The target was the anti-sigma factor antagonist from Phycisphaerae bacterium.

Target sequence: MTKMLQVDEVGGVIEVGFLEKNILDESNIQQVGEELNAAVEGKPTPQLILDFGNVEHLSSAALGILITMNNRVKDVGGKMCLANIRPQIFEIFKITKLDRIFTVHETAKAAREDLN

Starting nanobody (VHH), numbered sequentially along the chain: QVQLAESGGGLVQAGGSLRLSCAASGRLSSFLQMGWFRQAPGKERDFVAGIIIVISETYYADSVKGRFTITRDNYKNTLYLQMDSLKPEDTAVYYCKGLRYDAYDGEVYDVWGQGTLVTVSS

Modelled complex:
């Protein structure tokens, strides 16, 4: 199993980065979902930042996993923010109306400020 | 390249029903959106109904709201258009469209089916 995410907790916020530039195949997308679930395991109200700064290519198949995680976090009173999404990738968020569902910031710093 | 194939068109009396099928050669989840368009003789191709795949949000042209319904079968990779209370003005060639994203070049592009004819007689 290739590790897909770098997970760090700083000041009560879980910051998640992607170790791979290309999030394209189904096994890697499933692995991302498993690692996200593990990152929030045991947290009563997780505060989560997903930093897409290293992501150059994202399959539209990954969108479902992000929706599932967002709902899980929201259901327990936590919050999930997305940051550093490249403009070409962000277009698929707009096309699928996910820009209305996710909290998206240009930078991880802005995302952290929103969570505080 | 994912392909779309429509079926289920035919002749039906006004007030009747038909179900159109759009079979994809790949997974429906690979589309950002899918939908149905129609073209009556001498007219432009008009939007009928659409769906944002990942959130399952459907939307309809005003002329078909309450009469037409999109459904899907992810196992069969098929999108359906249930058409009820058909009227002669629904007579058209119906096309299935899928909107795809190429993650490498960042391009969004359309995939169209060949069309299926629906004729509604009085």
């Amino acid at each position: 199993m290739t590790k897909m995410l770098q997970v760090d907790e700083v000041g009560g916020v879980i910051e998640v980065g992607f170790l791979e530039k290309n999030i394209l195949d189904e096994s890697n997308i499933q692995q991302v979902g498993e690692e996200l679930n593990a990152a929030v395991e045991g947290k009563p109200t997780p505060q989560l930042i997903l930093d897409f700064g290293n992501v150059e290519h994202l399959s539209s198949a990954a969108l479902g996993i992000l929706i599932t995680m967002n709902n899980r976090v929201k259901d327990v009173g936590g919050k999930m923010c997305l940051a550093n999404i490249r403009p070409q990738i962000f277009e698929i968020f707009k096309i699928t109306k996910l820009d209305r569902i996710f909290t998206v910031h240009e930078t991880a710093k802005a995302a952290r400020e929103d969570l505080n | 390249q994912v392909q779309l194939a429509e079926s289920g068109g035919g002749l039906v009396q006004a007030g009747g029903s038909l179900r159109l099928s759009c079979a994809a050669s790949g997974r429906l989840s690979s589309f950002l959106q899918m939908g149905w368009f129609r073209q009556a003789p001498g007219k432009e191709r008009d939007f009928v109904a659409g769906i944002i795949i990942v959130i399952s949000e459907t939307y309809y042209a005003d002329s078909v709201k309450g009469r037409f319904t999109i459904t899907r079968d992810n196992y069969k990779n098929t999108l359906y258009l249930q058409m009820d209370s058909l009227k002669p003005e629904d007579t058209a060639v119906y096309y299935c469209k899928g909107l795809r994203y190429d993650a490498y070049d960042g391009e969004v592009y359309d995939v169209w089916g060949q069309g299926t004819l629906v004729t509604v007689s009085s």

All structures and binding effects described here were computed, and none was measured.

The first step examined G106L+V108K in the binder's CDR3, and the prediction was enhanced binding. G106 had only grazed target Q88, and V108 had only grazed target I95. L106 packed against target H57 and Q88, while K108 formed a salt bridge with target E91 and lay along I92 and I95. Lysine plausibly suited this site because its aliphatic stem can cover hydrophobic residues while its charged tip reaches an acid. The gain could not be divided between the two replacements, and the double mutant became the template, the design on which further changes were made.

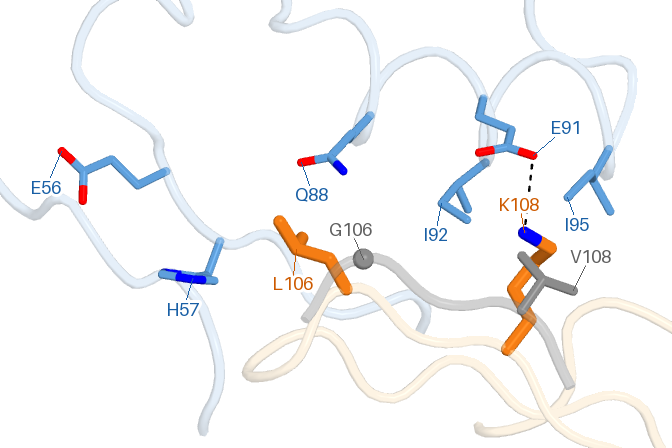
G106L+V108K near target H57, Q88, E91, I92 and I95, with old side chains in gray, new ones in orange and target residues in blue. These views use one predicted model apiece and draw its polar contacts as dashes; the text goes by what most predictions agree on, which may be fewer bonds.

The mutant E57D+L99Q was computationally classified as strongly affinity-reducing. In CDR2, E57 had formed a salt bridge with target K97, which the shorter aspartate scarcely reached. Position 99 in CDR3 made only marginal contact with target I95 as either residue. Elsewhere, binder Q33 lost its hydrogen bond to the I95 backbone, and Y104 took over from L106 in packing against target H57. The lost salt bridge may have contributed, but neither replacement was tested alone. The template was kept.

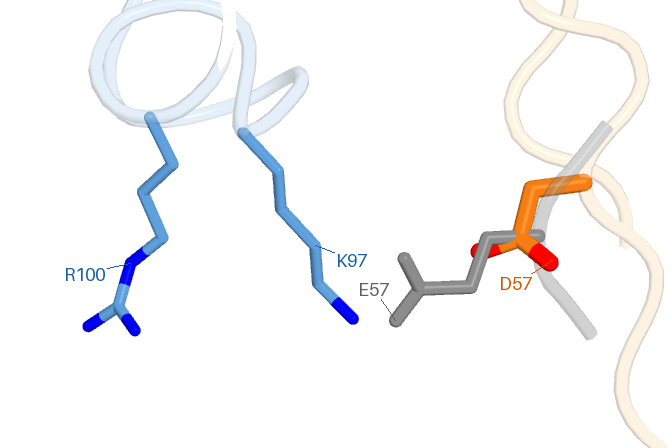
E57D in the binder, beside target K97 and R100.

If L32F were made, binding would probably be severely compromised, according to the prediction. L32 in CDR1 had rested against target I92, I95 and T96, whereas the variant could not be placed reliably on the target. This helical surface may have had room for leucine but not for a rigid aromatic ring, although no dependable new contacts were available to confirm this. L32 was retained.

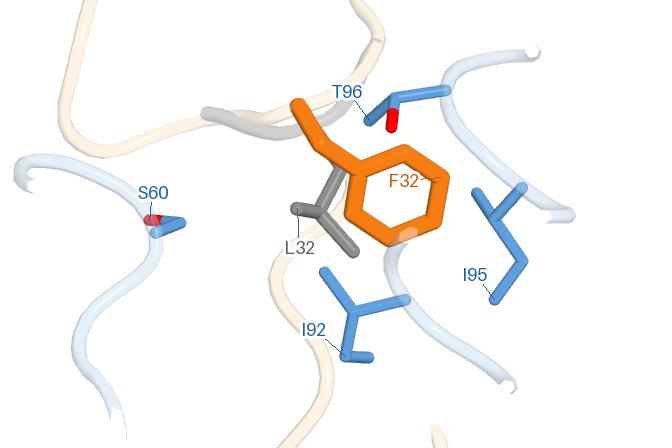
L32F, with the variant superimposed on the earlier design's pose, near target S60, I92, I95 and T96.

Q33W+K108F was examined next, and the predicted effect was much weaker binding. Q33 in CDR1 had hydrogen-bonded to the backbone of target I95, and binder K108 had engaged target E91, I92 and I95. With both aromatic residues present, no trustworthy binding geometry emerged. Crowding around I95 was a possible cause, but it could not be assigned to either replacement, and both were dropped.

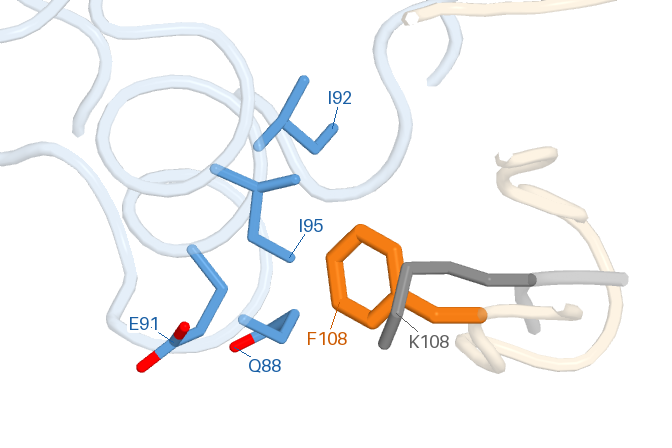
K108F beside target Q88, E91, I92 and I95.

The mutant K108I was classed as approximately neutral for predicted affinity. Isoleucine gave up the salt bridge with target E91 and the packing against I92, and only brushed I95. Meanwhile, binder S30 gained a backbone hydrogen bond to target S60, which may have offset the loss. The salt bridge therefore appeared dispensable in this setting, but the template kept K108.

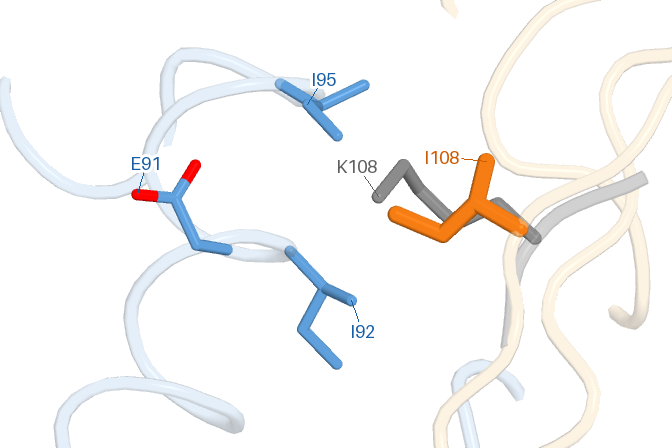
K108I beside target E91, I92 and I95.

With Y104R in place, binding would be expected to improve. Both residues at this CDR3 position made a backbone hydrogen bond to target H57, but arginine also packed against target L24, which tyrosine had not done in the template. Its long, flexible side chain may have reached this loop residue more easily. Y104R was carried into the template.

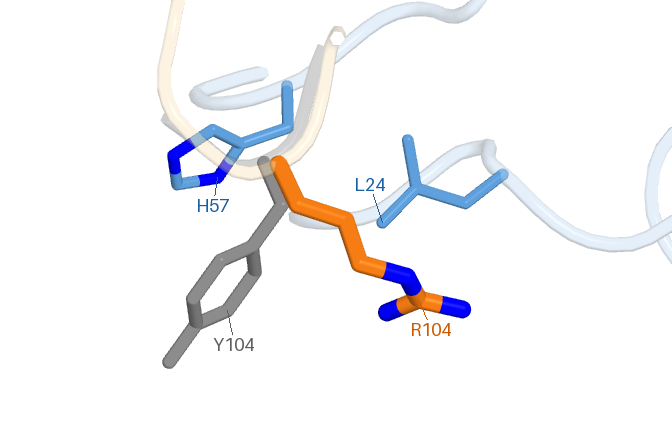
Y104R beside target L24 and H57.

The next step examined V54Y+E57D in CDR2, and the prediction was reduced binding. V54 had sat in a largely hydrophobic patch formed by target L63, I67, T96 and L98. Tyrosine added a hydrogen bond to the backbone of target S60 and kept most of this packing, but lost L98. D57 gave up the salt bridge with target K97, against which binder I55 now packed, and L106 lost its packing on target Q88. Either a poorer fit of the ring or the shortened acid could have been responsible. Neither was adopted.

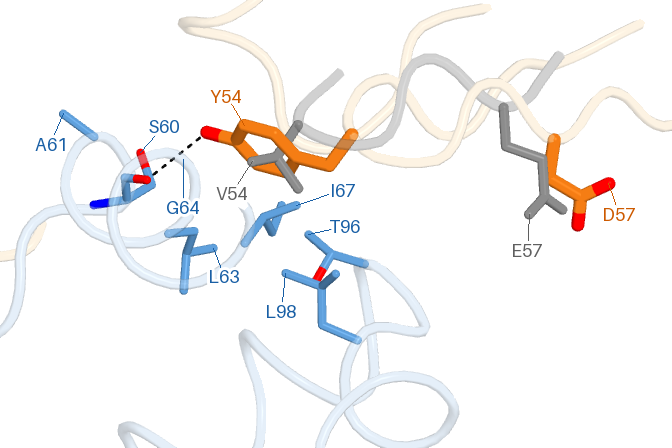
V54Y+E57D, shown with target residues including S60, L63, I67, T96 and L98.

The binder mutant R100Y was computationally classified as affinity-enhancing. Neither arginine nor tyrosine at this CDR3 position made a persistent contact with the target, so the contacts did not explain the gain. An effect on loop conformation was one possibility. R100Y joined the template.

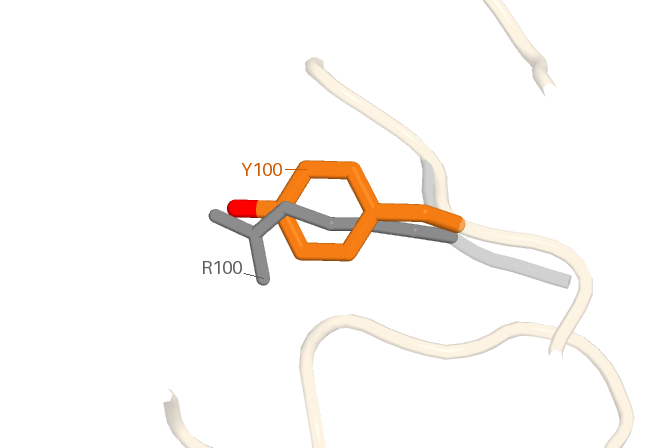
R100Y in the binder, with no target residue near enough to be shown.

If I52Q were made, the modelling indicated, binding would probably be weakened. I52 in CDR2 had packed against target T96 and K97. Glutamine preserved this packing and added a hydrogen bond to the backbone of target I95, but nearby V54 lost its packing against target I67. The new bond apparently did not compensate for a more polar side chain and a less well seated neighbour. The template kept I52.

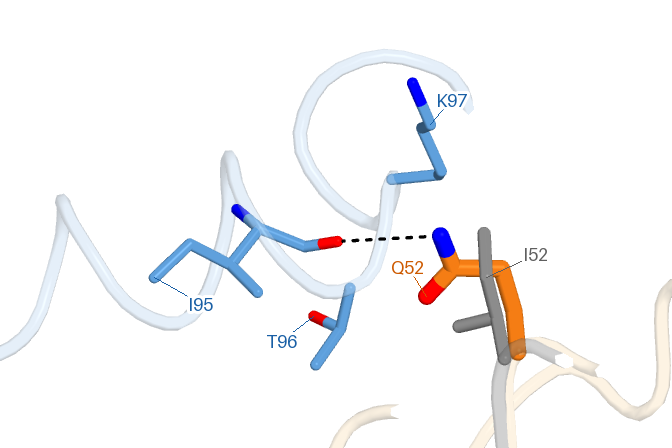
I52Q beside target I95, T96 and K97.

R27H was then examined, and binding was predicted to be essentially unchanged. R27 in CDR1 had formed a salt bridge with target E26, whereas histidine held no stable contact. The ion pair seemed to contribute little, as is common when water competes for the charges. The replacement was not carried forward.

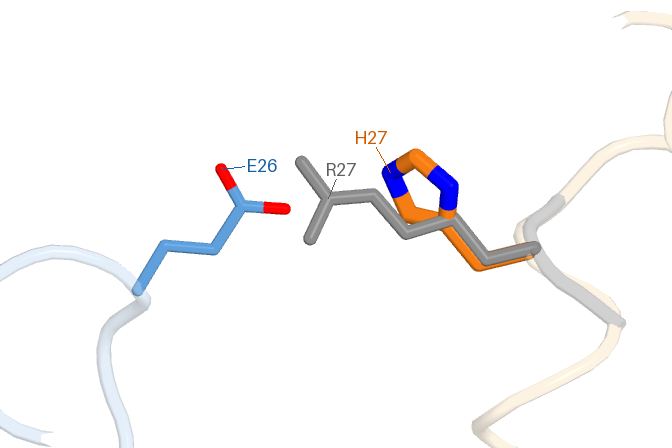
R27H beside target E26.

The mutant K108V was classed as reducing predicted affinity. Restoring the starting valine removed the salt bridge with target E91 and the packing on I92 and I95, leaving a glancing contact with I92. Binder Y101 gained a hydrogen bond to the backbone of target L58 and packing against S59, evidently without making up the difference. Because isoleucine had been tolerated, albeit in an earlier template, charge loss alone was an unlikely explanation, and valine's smaller size may also have mattered. K108 was retained.

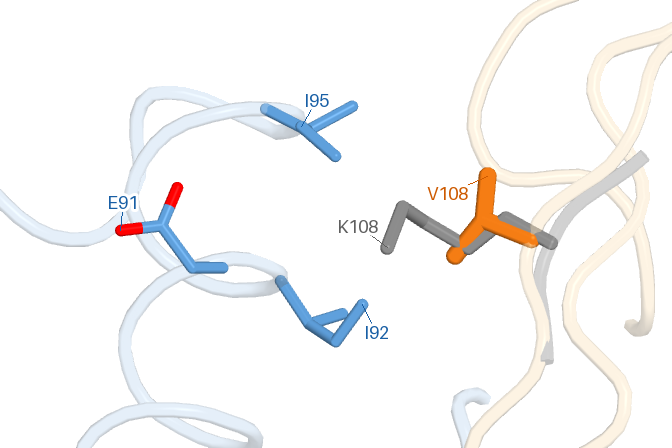
K108V beside target E91, I92 and I95.

With Y101H in place, binding would be expected to fall sharply. Y101 in CDR3 had packed against target I92, while histidine only skimmed target L58, S60 and I92. The smaller, more polar ring probably covered the hydrophobic I92 side chain poorly. The template was unchanged.

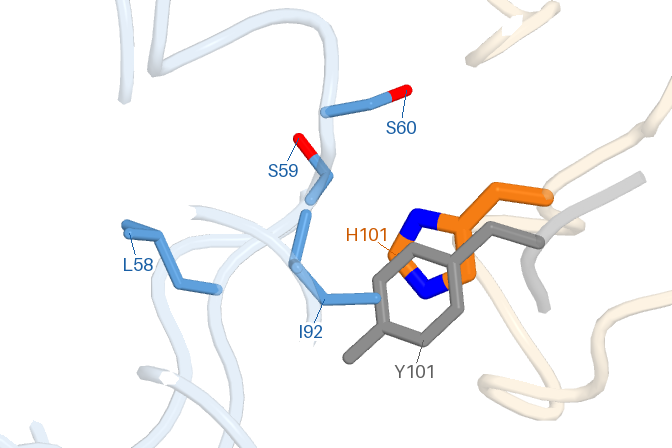
Y101H beside target L58, S59, S60 and I92.

The following step examined I52L+Y101F, and the prediction was greatly reduced binding. L52 still packed against target K97 but no longer against T96, which binder V54 also lost. F101 preserved the packing on target I92. The visible changes suggested that the branching of isoleucine helped seat CDR2 on T96, although a cost from removing the tyrosine hydroxyl could not be excluded. Both replacements were discarded.

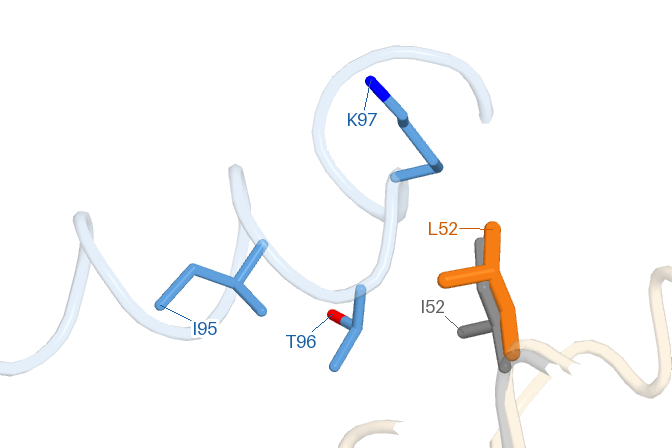
I52L beside target I95, T96 and K97.

The CDR1 mutant S30D+Q33K was computationally classified as roughly affinity-neutral. Position 30 remained in slight contact with target S60. K33 exchanged the hydrogen bond to the backbone of target I95 for packing against the same residue, suggesting that a slender, flexible side chain could serve here without that bond. The template kept S30 and Q33.

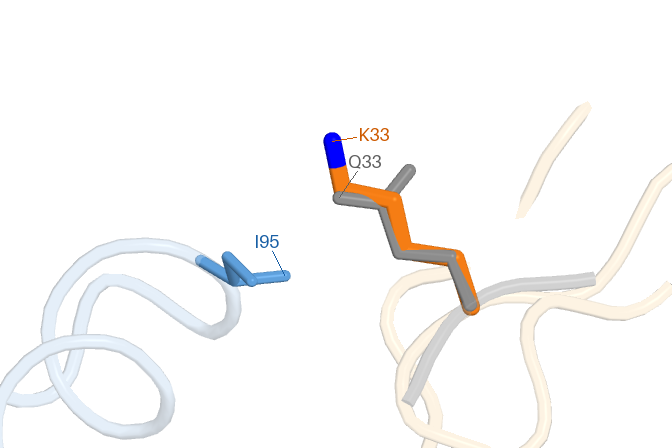
Q33K beside target I95.

If A103L were made, predicted binding would be badly compromised. A103 in CDR3 had made a backbone hydrogen bond to target H57 and packed against S59. Leucine kept the S59 contact, but both it and R104 lost their backbone bonds to H57. Binder L32 also lost its packing on target I92, and L106 on target Q88, while L99 gained packing on target I95. The larger side chain probably displaced the loop from a close backbone fit. A103 was retained.

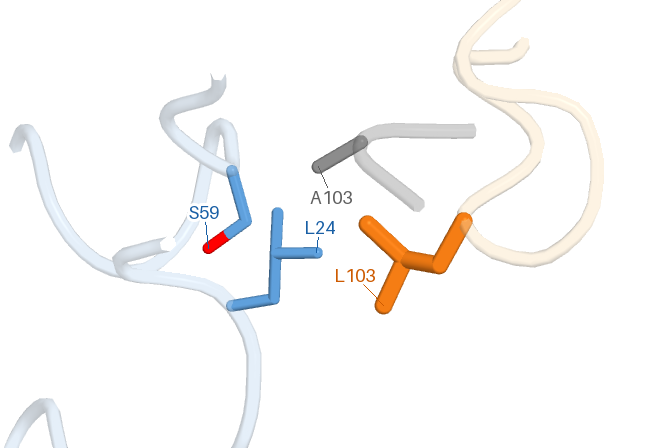
A103L, with the old binder superimposed on the new pose, near target L24 and S59.

S30D+D105R was examined, and little change in binding was predicted. D30, like serine, only grazed target S60, and position 105 in CDR3 had no lasting target contact with either charge. Binder R104 picked up packing on target L24, a contact absent from the template by this stage, while L106 lost its packing on target Q88. These shifts may have cancelled out, and the pair was not adopted.

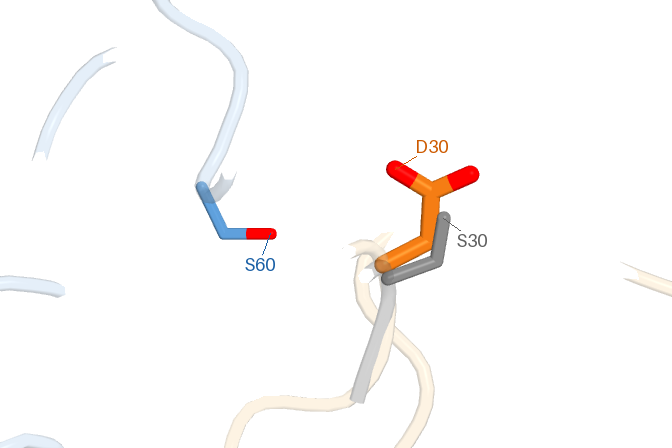
S30D beside target S60.

The best design overall carried R100Y+Y104R+G106L+V108K. It was predicted to bind far better than the starting nanobody, and its interface was modelled with confidence.

Final sequence: QVQLAESGGGLVQAGGSLRLSCAASGRLSSFLQMGWFRQAPGKERDFVAGIIIVISETYYADSVKGRFTITRDNYKNTLYLQMDSLKPEDTAVYYCKGLYYDARDLEKYDVWGQGTLVTVSS

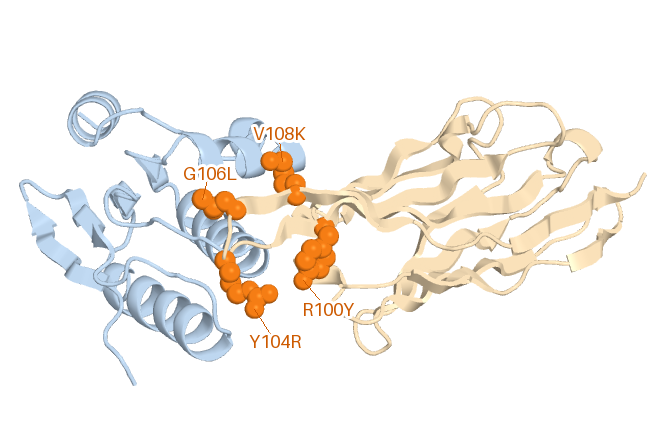
The final complex, with the target in pale blue, the binder in pale orange and the side chains changed from the start as orange spheres.

Taken together, the predictions favored closely fitted, mostly hydrophobic side chains on the target's helical surface. Binder L32 and Y101 covered the region of target I92, I95 and T96, while the β-branched I52 and V54 extended this coverage to target K97, L98, L63 and I67. Binder Q33 bonded to the I95 backbone, although lysine was tolerated there alongside S30D. At position 108, lysine combined packing with a salt bridge to target E91, and isoleucine served about as well, whereas valine did not.

Along the target loop bearing H57 and S59, the predictions favored a small residue at binder position 103 and intact backbone hydrogen bonds from positions 103 and 104. Arginine was preferred to tyrosine at 104, and tyrosine to arginine at 100, the latter without steady target contact. L106 covered target H57 and Q88, but its contribution was never isolated. Binder positions 27, 30 and 105 tolerated the replacements tried.

The predictions argued against extra bulk at binder positions 32 and 103, and against more polar residues at 52 and 101. Aromatics at 33, 54 and 108, aspartate at 57, glutamine at 99 and I52L+Y101F were also disfavored, though only as tested in pairs. New hydrogen bonds from positions 52 and 54 did not rescue predicted binding in variants that lost hydrophobic packing.